Substitutions in a nanobody against a Cellvibrio Rieske protein

The starting design was a 125-residue nanobody (VHH) modelled against a Rieske protein from Cellvibrio, or possibly one domain of it. All structures and outcomes described here were computed, and none was verified by experiment.

Target sequence: MPFVALEKLHQLYDGYRKAFTLGGQPLLLLQENGKTLLMKNSCPHAGAALTYATCVGNAIRCPLHGMVFDLHSGRSTNPACSDSLQFIPLIYEGNTLGVEWN

Starting nanobody: QVQLVESGGGVVQTGDSLMLSCTVSGHTSSISAVGWFRQTPRKQREFVAAILTSDDYTIYGNSVKGRFTVSRDNAKNMVYLRMNSLKPEDTAVYFCAVSRRRRLELWSSSDYNYWGQGTQVTVSS

Backbone model:
């Protein structure tokens, strides 16, 4: 799979957030609590973009209905919601962070 | 080939600090990352920390962030894991590992090519 560079490592910091589109798929790169994550940029509950979602501690709050998802497990705090954040593996190459895509 | 030897493990008390060392020898010219992993008897190896050789960028597992520091000394071919504020849940066998992969998932043990034998860290209350 081809490597697609997303960001240089020195540009990352806690609170970092950037949206990307690869092959029509919306993606979100973020860093919180020293952990860098790549995910589909879609709230699992209703599909809203997470670009401007609030992060508090190890959680992200969907801006549409306020549903909260844990950034470690991807699971909602609402036990009625069986959907979860869809994480995508991050690939490191030299000083660059990216994804193997397509 | 690459040979890895960990040292510095032992028995300590909750709240103590400990520094682990990893000596990296052999064919070191294409190493892209040095990682620390840990394992308890009933679990898969857990990613602890890594340092990238390109610019010494460091990455930490969620359970150790703020307490552990990885560093390296290229002149001595040494990588260090400084462990502060140790807790009983940090009890594990700690492994040093290296990757030669140009592209790798830093927390995936399958992307690391060479592994040390491990050093036991035991944190008592």
């Amino acid at each position: 799979m081809p490597f697609v560079a997303l960001e240089k490592l020195h540009q990352l910091y806690d609170g970092y957030r950037k949206a990307f589109t690869l092959g029509g798929q919306p993606l979100l790169l973020l860093q919180e609590n020293g952990k860098t994550l790549l995910m589909k940029n879609s709230c699992p509950h209703a599909g809203a973009a997470l670009t401007y979602a609030t992060c508090v501690g190890n959680a992200i709050r969907c801006p549409l209905h306020g549903m909260v998802f844990d950034l470690h497990s991807g699971r909602s705090t609402n036990p009625a919601c069986s959907d979860s954040l869809q994480f995508i593996p991050l690939i490191y190459e030299g000083n660059t962070l990216g994804v193997e895509w397509n | 080939q690459v040979q890895l030897v960990e040292s510095g493990g032992g028995v300590v008390q909750t709240g103590d600090s400990l520094m682990l060392s990893c000596t990296v020898s052999g064919h070191t010219s294409s190493i892209s990352a040095v990682g620390w992993f840990r394992q308890t008897p009933r679990k898969q190896r857990e990613f602890v920390a890594a340092i990238l050789t390109s610019d010494d960028y460091t990455i930490y597992g969620n359970s150790v962030k703020g307490r552990f520091t990885v560093s390296r000394d290229n002149a001595k071919n040494m990588v260090y894991l400084r462990m502060n504020s140790l807790k009983p849940e940090d009890t594990a066998v700690y492994f040093c590992a290296v990757s030669r992969r140009r592209r790798l998932e830093l927390w995936s043990s399958s992307d690391y090519n060479y592994w040390g034998q491990g050093t036991q860290v035991t944190v008592s209350s």

Residues are numbered sequentially along each chain, not by an antibody scheme. The nanobody's third binding loop, CDR3, lay along the target strand containing I91, Y92 and E93. Binder R102 and R103 formed salt bridges with E93, and the backbone of binder L104 hydrogen-bonded to that of Y92. Binder E105 rested against target P89 and I91, while binder L106 and W107 both met Y92. From CDR2, S54, Y57 and I59 touched target G94, L9 and Y92 respectively, and framework K65 reached target N33 and G34.

Each trial altered the template, meaning the best design so far, and was judged against it.

1. L104I strengthened predicted binding and became part of the template. Both residues made the same backbone hydrogen bond with target Y92, so the contacts did not explain the gain. Isoleucine branches at its beta carbon and favors an extended backbone, which may have suited pairing with a strand.

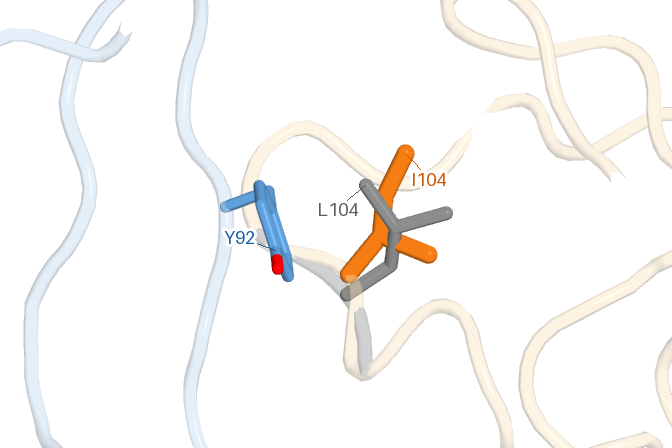
Binder L104I beside target Y92, with the old side chain in gray, the new one in orange and target residues in blue. Here and below, any dashes link polar atoms that lie close in one sampled model; the text counts only contacts that most of the models share.

2. With I104G, predicted binding was far weaker. Isoleucine had hydrogen-bonded to target Y92 through its backbone, whereas the glycine variant could not be placed reliably on the target. Glycine offers the same backbone groups, but its flexibility probably made them harder to hold in position. I104 stayed.

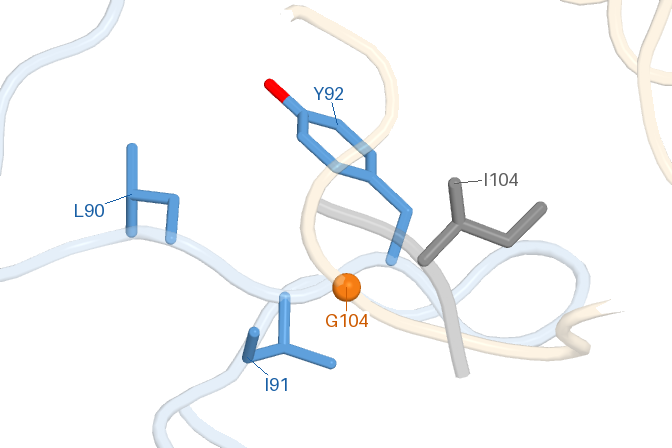
Binder I104G, laid onto the template's pose, with target L90, I91 and Y92.

3. L106F made predicted binding much weaker. Leucine had packed against target Y92, but with phenylalanine no dependable binding arrangement emerged. Two aromatic rings can pack well together, yet this site may have lacked room for the larger, flatter side chain. The template kept L106.

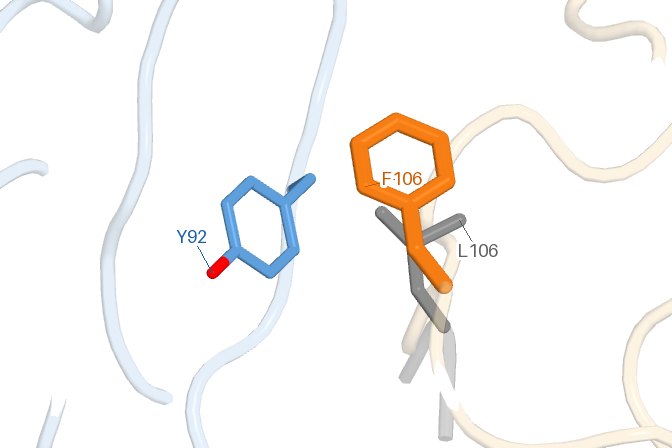
Binder L106F next to target Y92.

4. R102Y led to weaker predicted binding and was dropped. Arginine had lain against target E93 and formed a salt bridge with it, while the tyrosine variant's placement was uncertain. Losing a positive charge beside this acidic residue was a plausible cause.

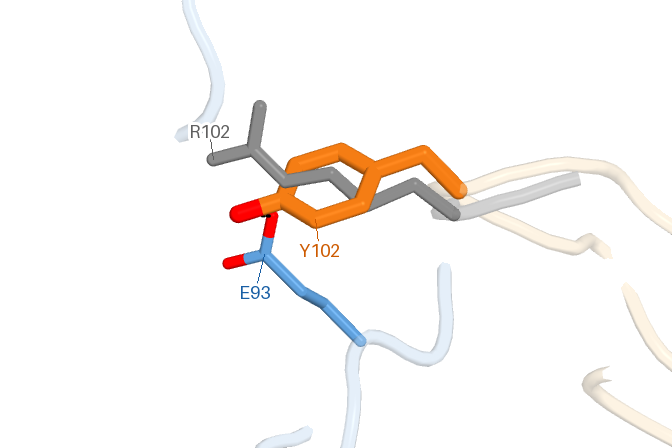
Binder R102Y with target E93.

5. After E105W, predicted binding was far weaker. Glutamate had rested on target P89, in the loop leading into the strand, and the tryptophan variant gave no convincing complex. A bulky, largely nonpolar ring system may have been a poor match for this spot. E105 was retained.

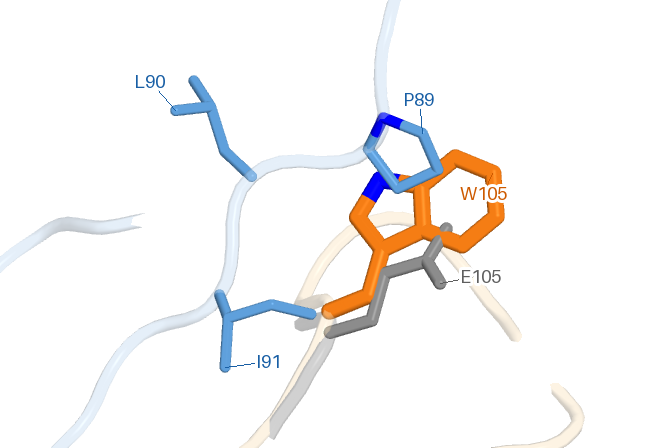
Binder E105W alongside target P89, L90 and I91.

6. R102N weakened predicted binding. Asparagine still lay against target E93, but a hydrogen bond replaced the salt bridge. Binder K65 also gained a contact with target N33 that the template lacked. A neutral hydrogen bond apparently could not stand in for the charge pair, and R102 remained.

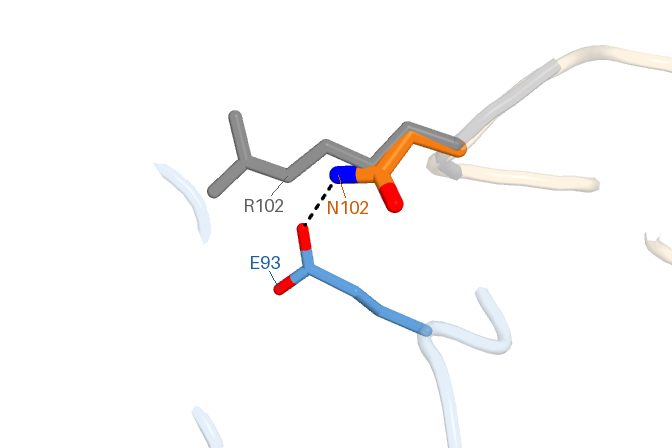
Binder R102N beside target E93.

7. I104S gave much weaker predicted binding and was discarded. The template's backbone bond to target Y92 gave way to a complex too uncertain to interpret. Taken with the glycine result, this suggested that the position needed a substantial aliphatic side chain, even though its contact ran through the backbone.

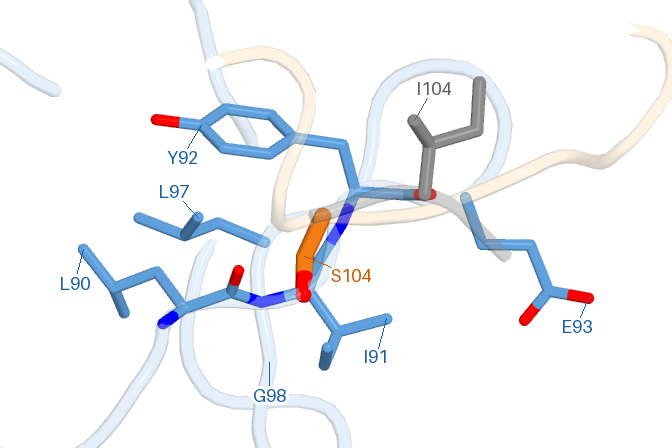
Binder I104S, laid onto the template's pose, with target L90, I91, Y92, E93, L97 and G98.

8. For L106R, predicted binding was far weaker. Leucine had offered target Y92 a compact nonpolar surface, and the variant with long, charged arginine had no reliable placement. Since phenylalanine had also fared badly, both shape and hydrophobicity probably mattered. L106 was kept.

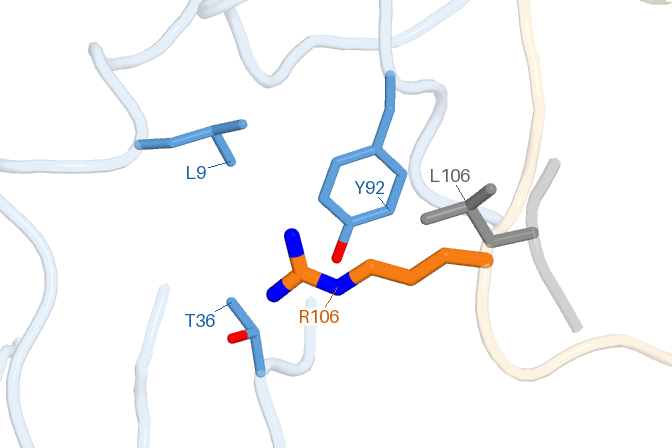
Binder L106R with target L9, T36 and Y92.

9. E105N produced stronger predicted binding and was carried forward alongside I104. Glutamate had packed against target P89, whereas asparagine only brushed P89, L90 and I91, so added contact did not account for the gain. A shorter, neutral polar group may have been easier to accommodate than a charge beside these nonpolar residues.

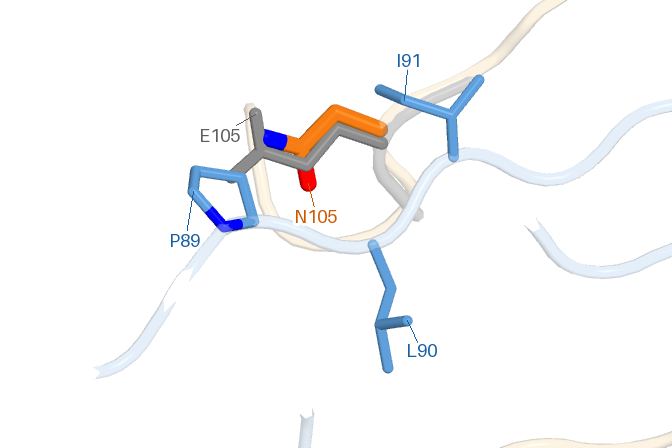
Binder E105N near target P89, L90 and I91.

10. R103I left predicted binding much weaker. Arginine had done two jobs, packing against target F3, I91 and E93 and pairing its charge with E93. The isoleucine variant could not be positioned with confidence, plausibly because it had neither the reach nor the charge. The template kept R103.

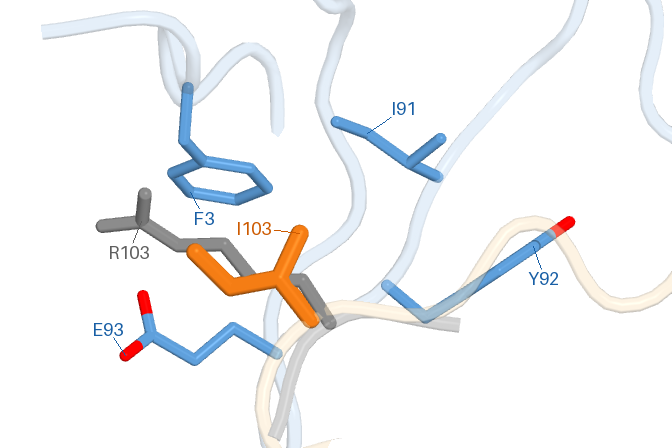
Binder R103I among target F3, I91, Y92 and E93.

11. R102N, now tried on the template containing N105, again weakened predicted binding. In place of arginine's salt bridge, asparagine this time only grazed target Y92, E93 and G94. The agreement across two backgrounds supported a role for the positive charge, and R102 stayed.

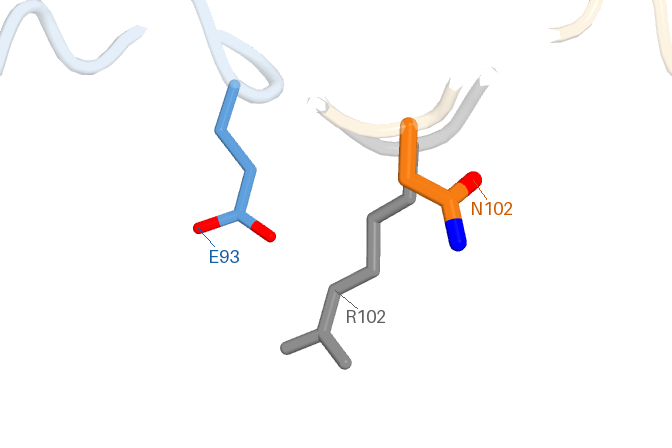
Binder R102N shown with target E93.

12. I104G was also repeated on this template, and predicted binding was again far weaker. Where isoleucine had paired its backbone with target Y92, glycine yielded no trustworthy arrangement. N105 had apparently not relieved the need for a side chain next door, so I104 remained.

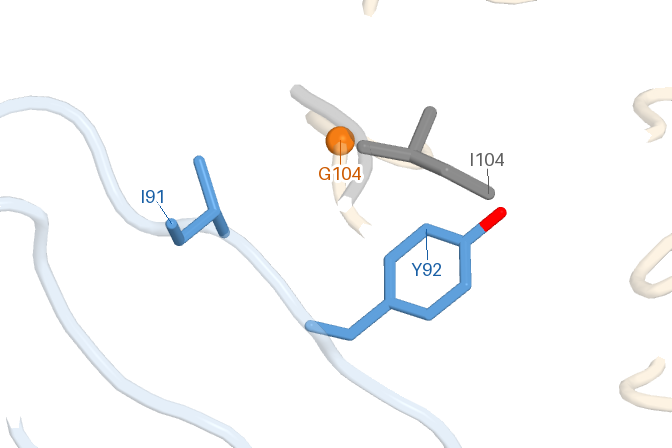
Binder I104G beside target I91 and Y92.

13. With N105L, predicted binding became much weaker. Leucine packed against target I91, where asparagine had only skimmed P89, L90 and I91, so the new contact did not explain the loss. Hydrophobic packing need not be a net gain, and a polar residue may have better supported the loop's shape or exposure to water. N105 was retained.

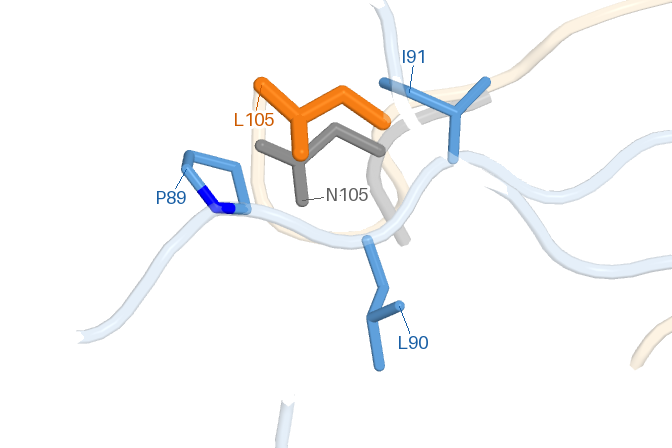
Binder N105L with target P89, L90 and I91.

14. N105F resulted in far weaker predicted binding and was set aside. Asparagine had lightly touched target P89, L90 and I91, while the phenylalanine variant found no clear position on the target. Tryptophan, leucine and phenylalanine had now all fared poorly here, suggesting a preference for polarity despite the nonpolar neighbors.

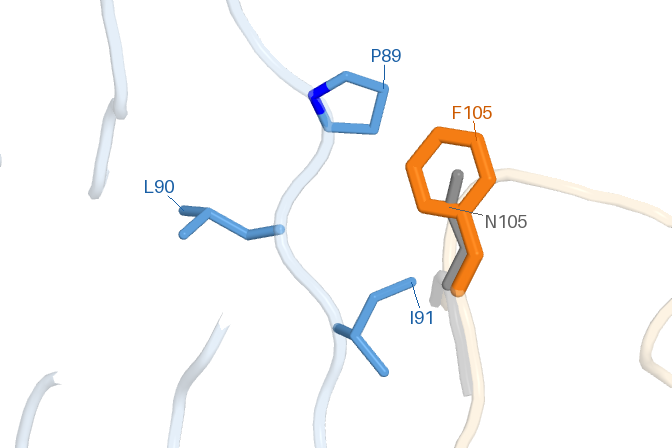
Binder N105F next to target P89, L90 and I91.

15. W107H made predicted binding stronger and entered the template. Tryptophan had leaned on target Y92, whereas histidine made no consistent contact with the target, leaving the gain unexplained by contacts. The smaller, more polar ring may have let the rest of CDR3 settle more favorably.

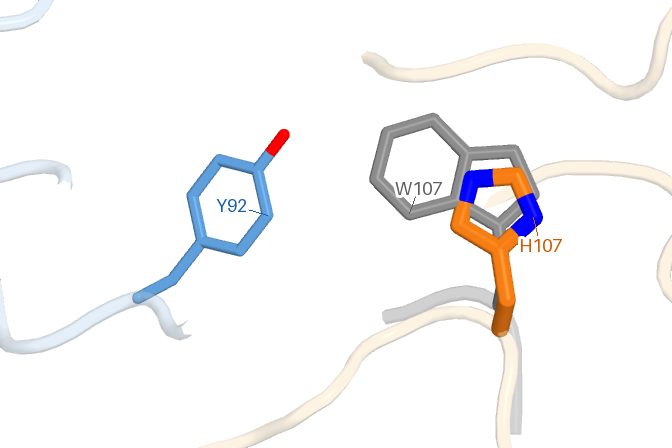
Binder W107H with target Y92.

16. D55I and S99G, made together, gave stronger predicted binding, and both were kept. In CDR2, aspartate had scarcely reached target L9 and N95, while isoleucine packed against both, a reasonable match for the nonpolar L9 on its helix. Position 99 in CDR3 had no persistent target contact before or after. Elsewhere, binder S54 gained a hydrogen bond to the backbone of target G94, binder K65 gained contact with target N33, and binder Y57 took over from I59 against target Y92. Neither substitution was tested alone, so the credit could not be divided.

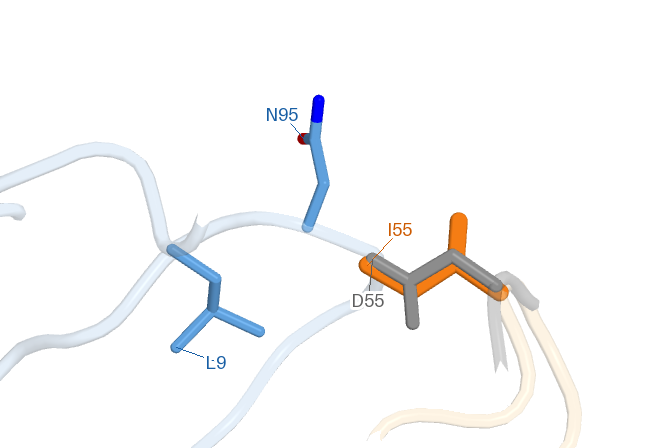
Binder D55I beside target L9 and N95.

The best design overall came from trial 16 and carried D55I, S99G, L104I, E105N and W107H. Its predicted binding was far stronger than that of the starting design, although confidence in the modelled interface was only moderate.

Final nanobody: QVQLVESGGGVVQTGDSLMLSCTVSGHTSSISAVGWFRQTPRKQREFVAAILTSIDYTIYGNSVKGRFTVSRDNAKNMVYLRMNSLKPEDTAVYFCAVGRRRRINLHSSSDYNYWGQGTQVTVSS

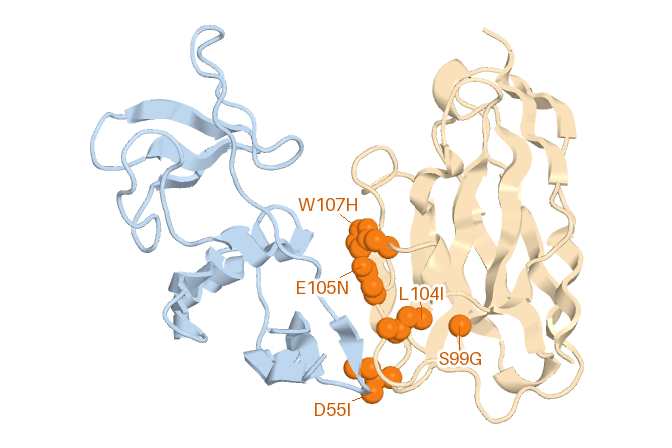
The whole final complex, with the target in pale blue, the binder in pale orange and side chains that differ from the start as orange spheres.

The predictions favored a binder organized around target Y92 and E93. In CDR3, that meant arginines at 102 and 103 to pair with E93, with R103 also covering target F3. It also meant isoleucine at 104, whose backbone bonded to Y92, and leucine at 106 to pack against that tyrosine. Asparagine was preferred at 105 and histidine over tryptophan at 107, although both made little or no contact.

Around this core, the favored design placed binder L52 and Y57 against target Y92, binder I55 and Y57 against target L9, and binder S54 at target G94. The support for I55 came only in combination with G99. Polar contacts, none tested by substitution, completed the interface: binder R101 with target E100, binder N62 with target K35 and H72, and binder K65 with target N33. The predictions argued against removing the charge at binder 102 or 103, shrinking 104 to glycine or serine, putting a large hydrophobic residue at 105, or replacing L106 with phenylalanine or arginine.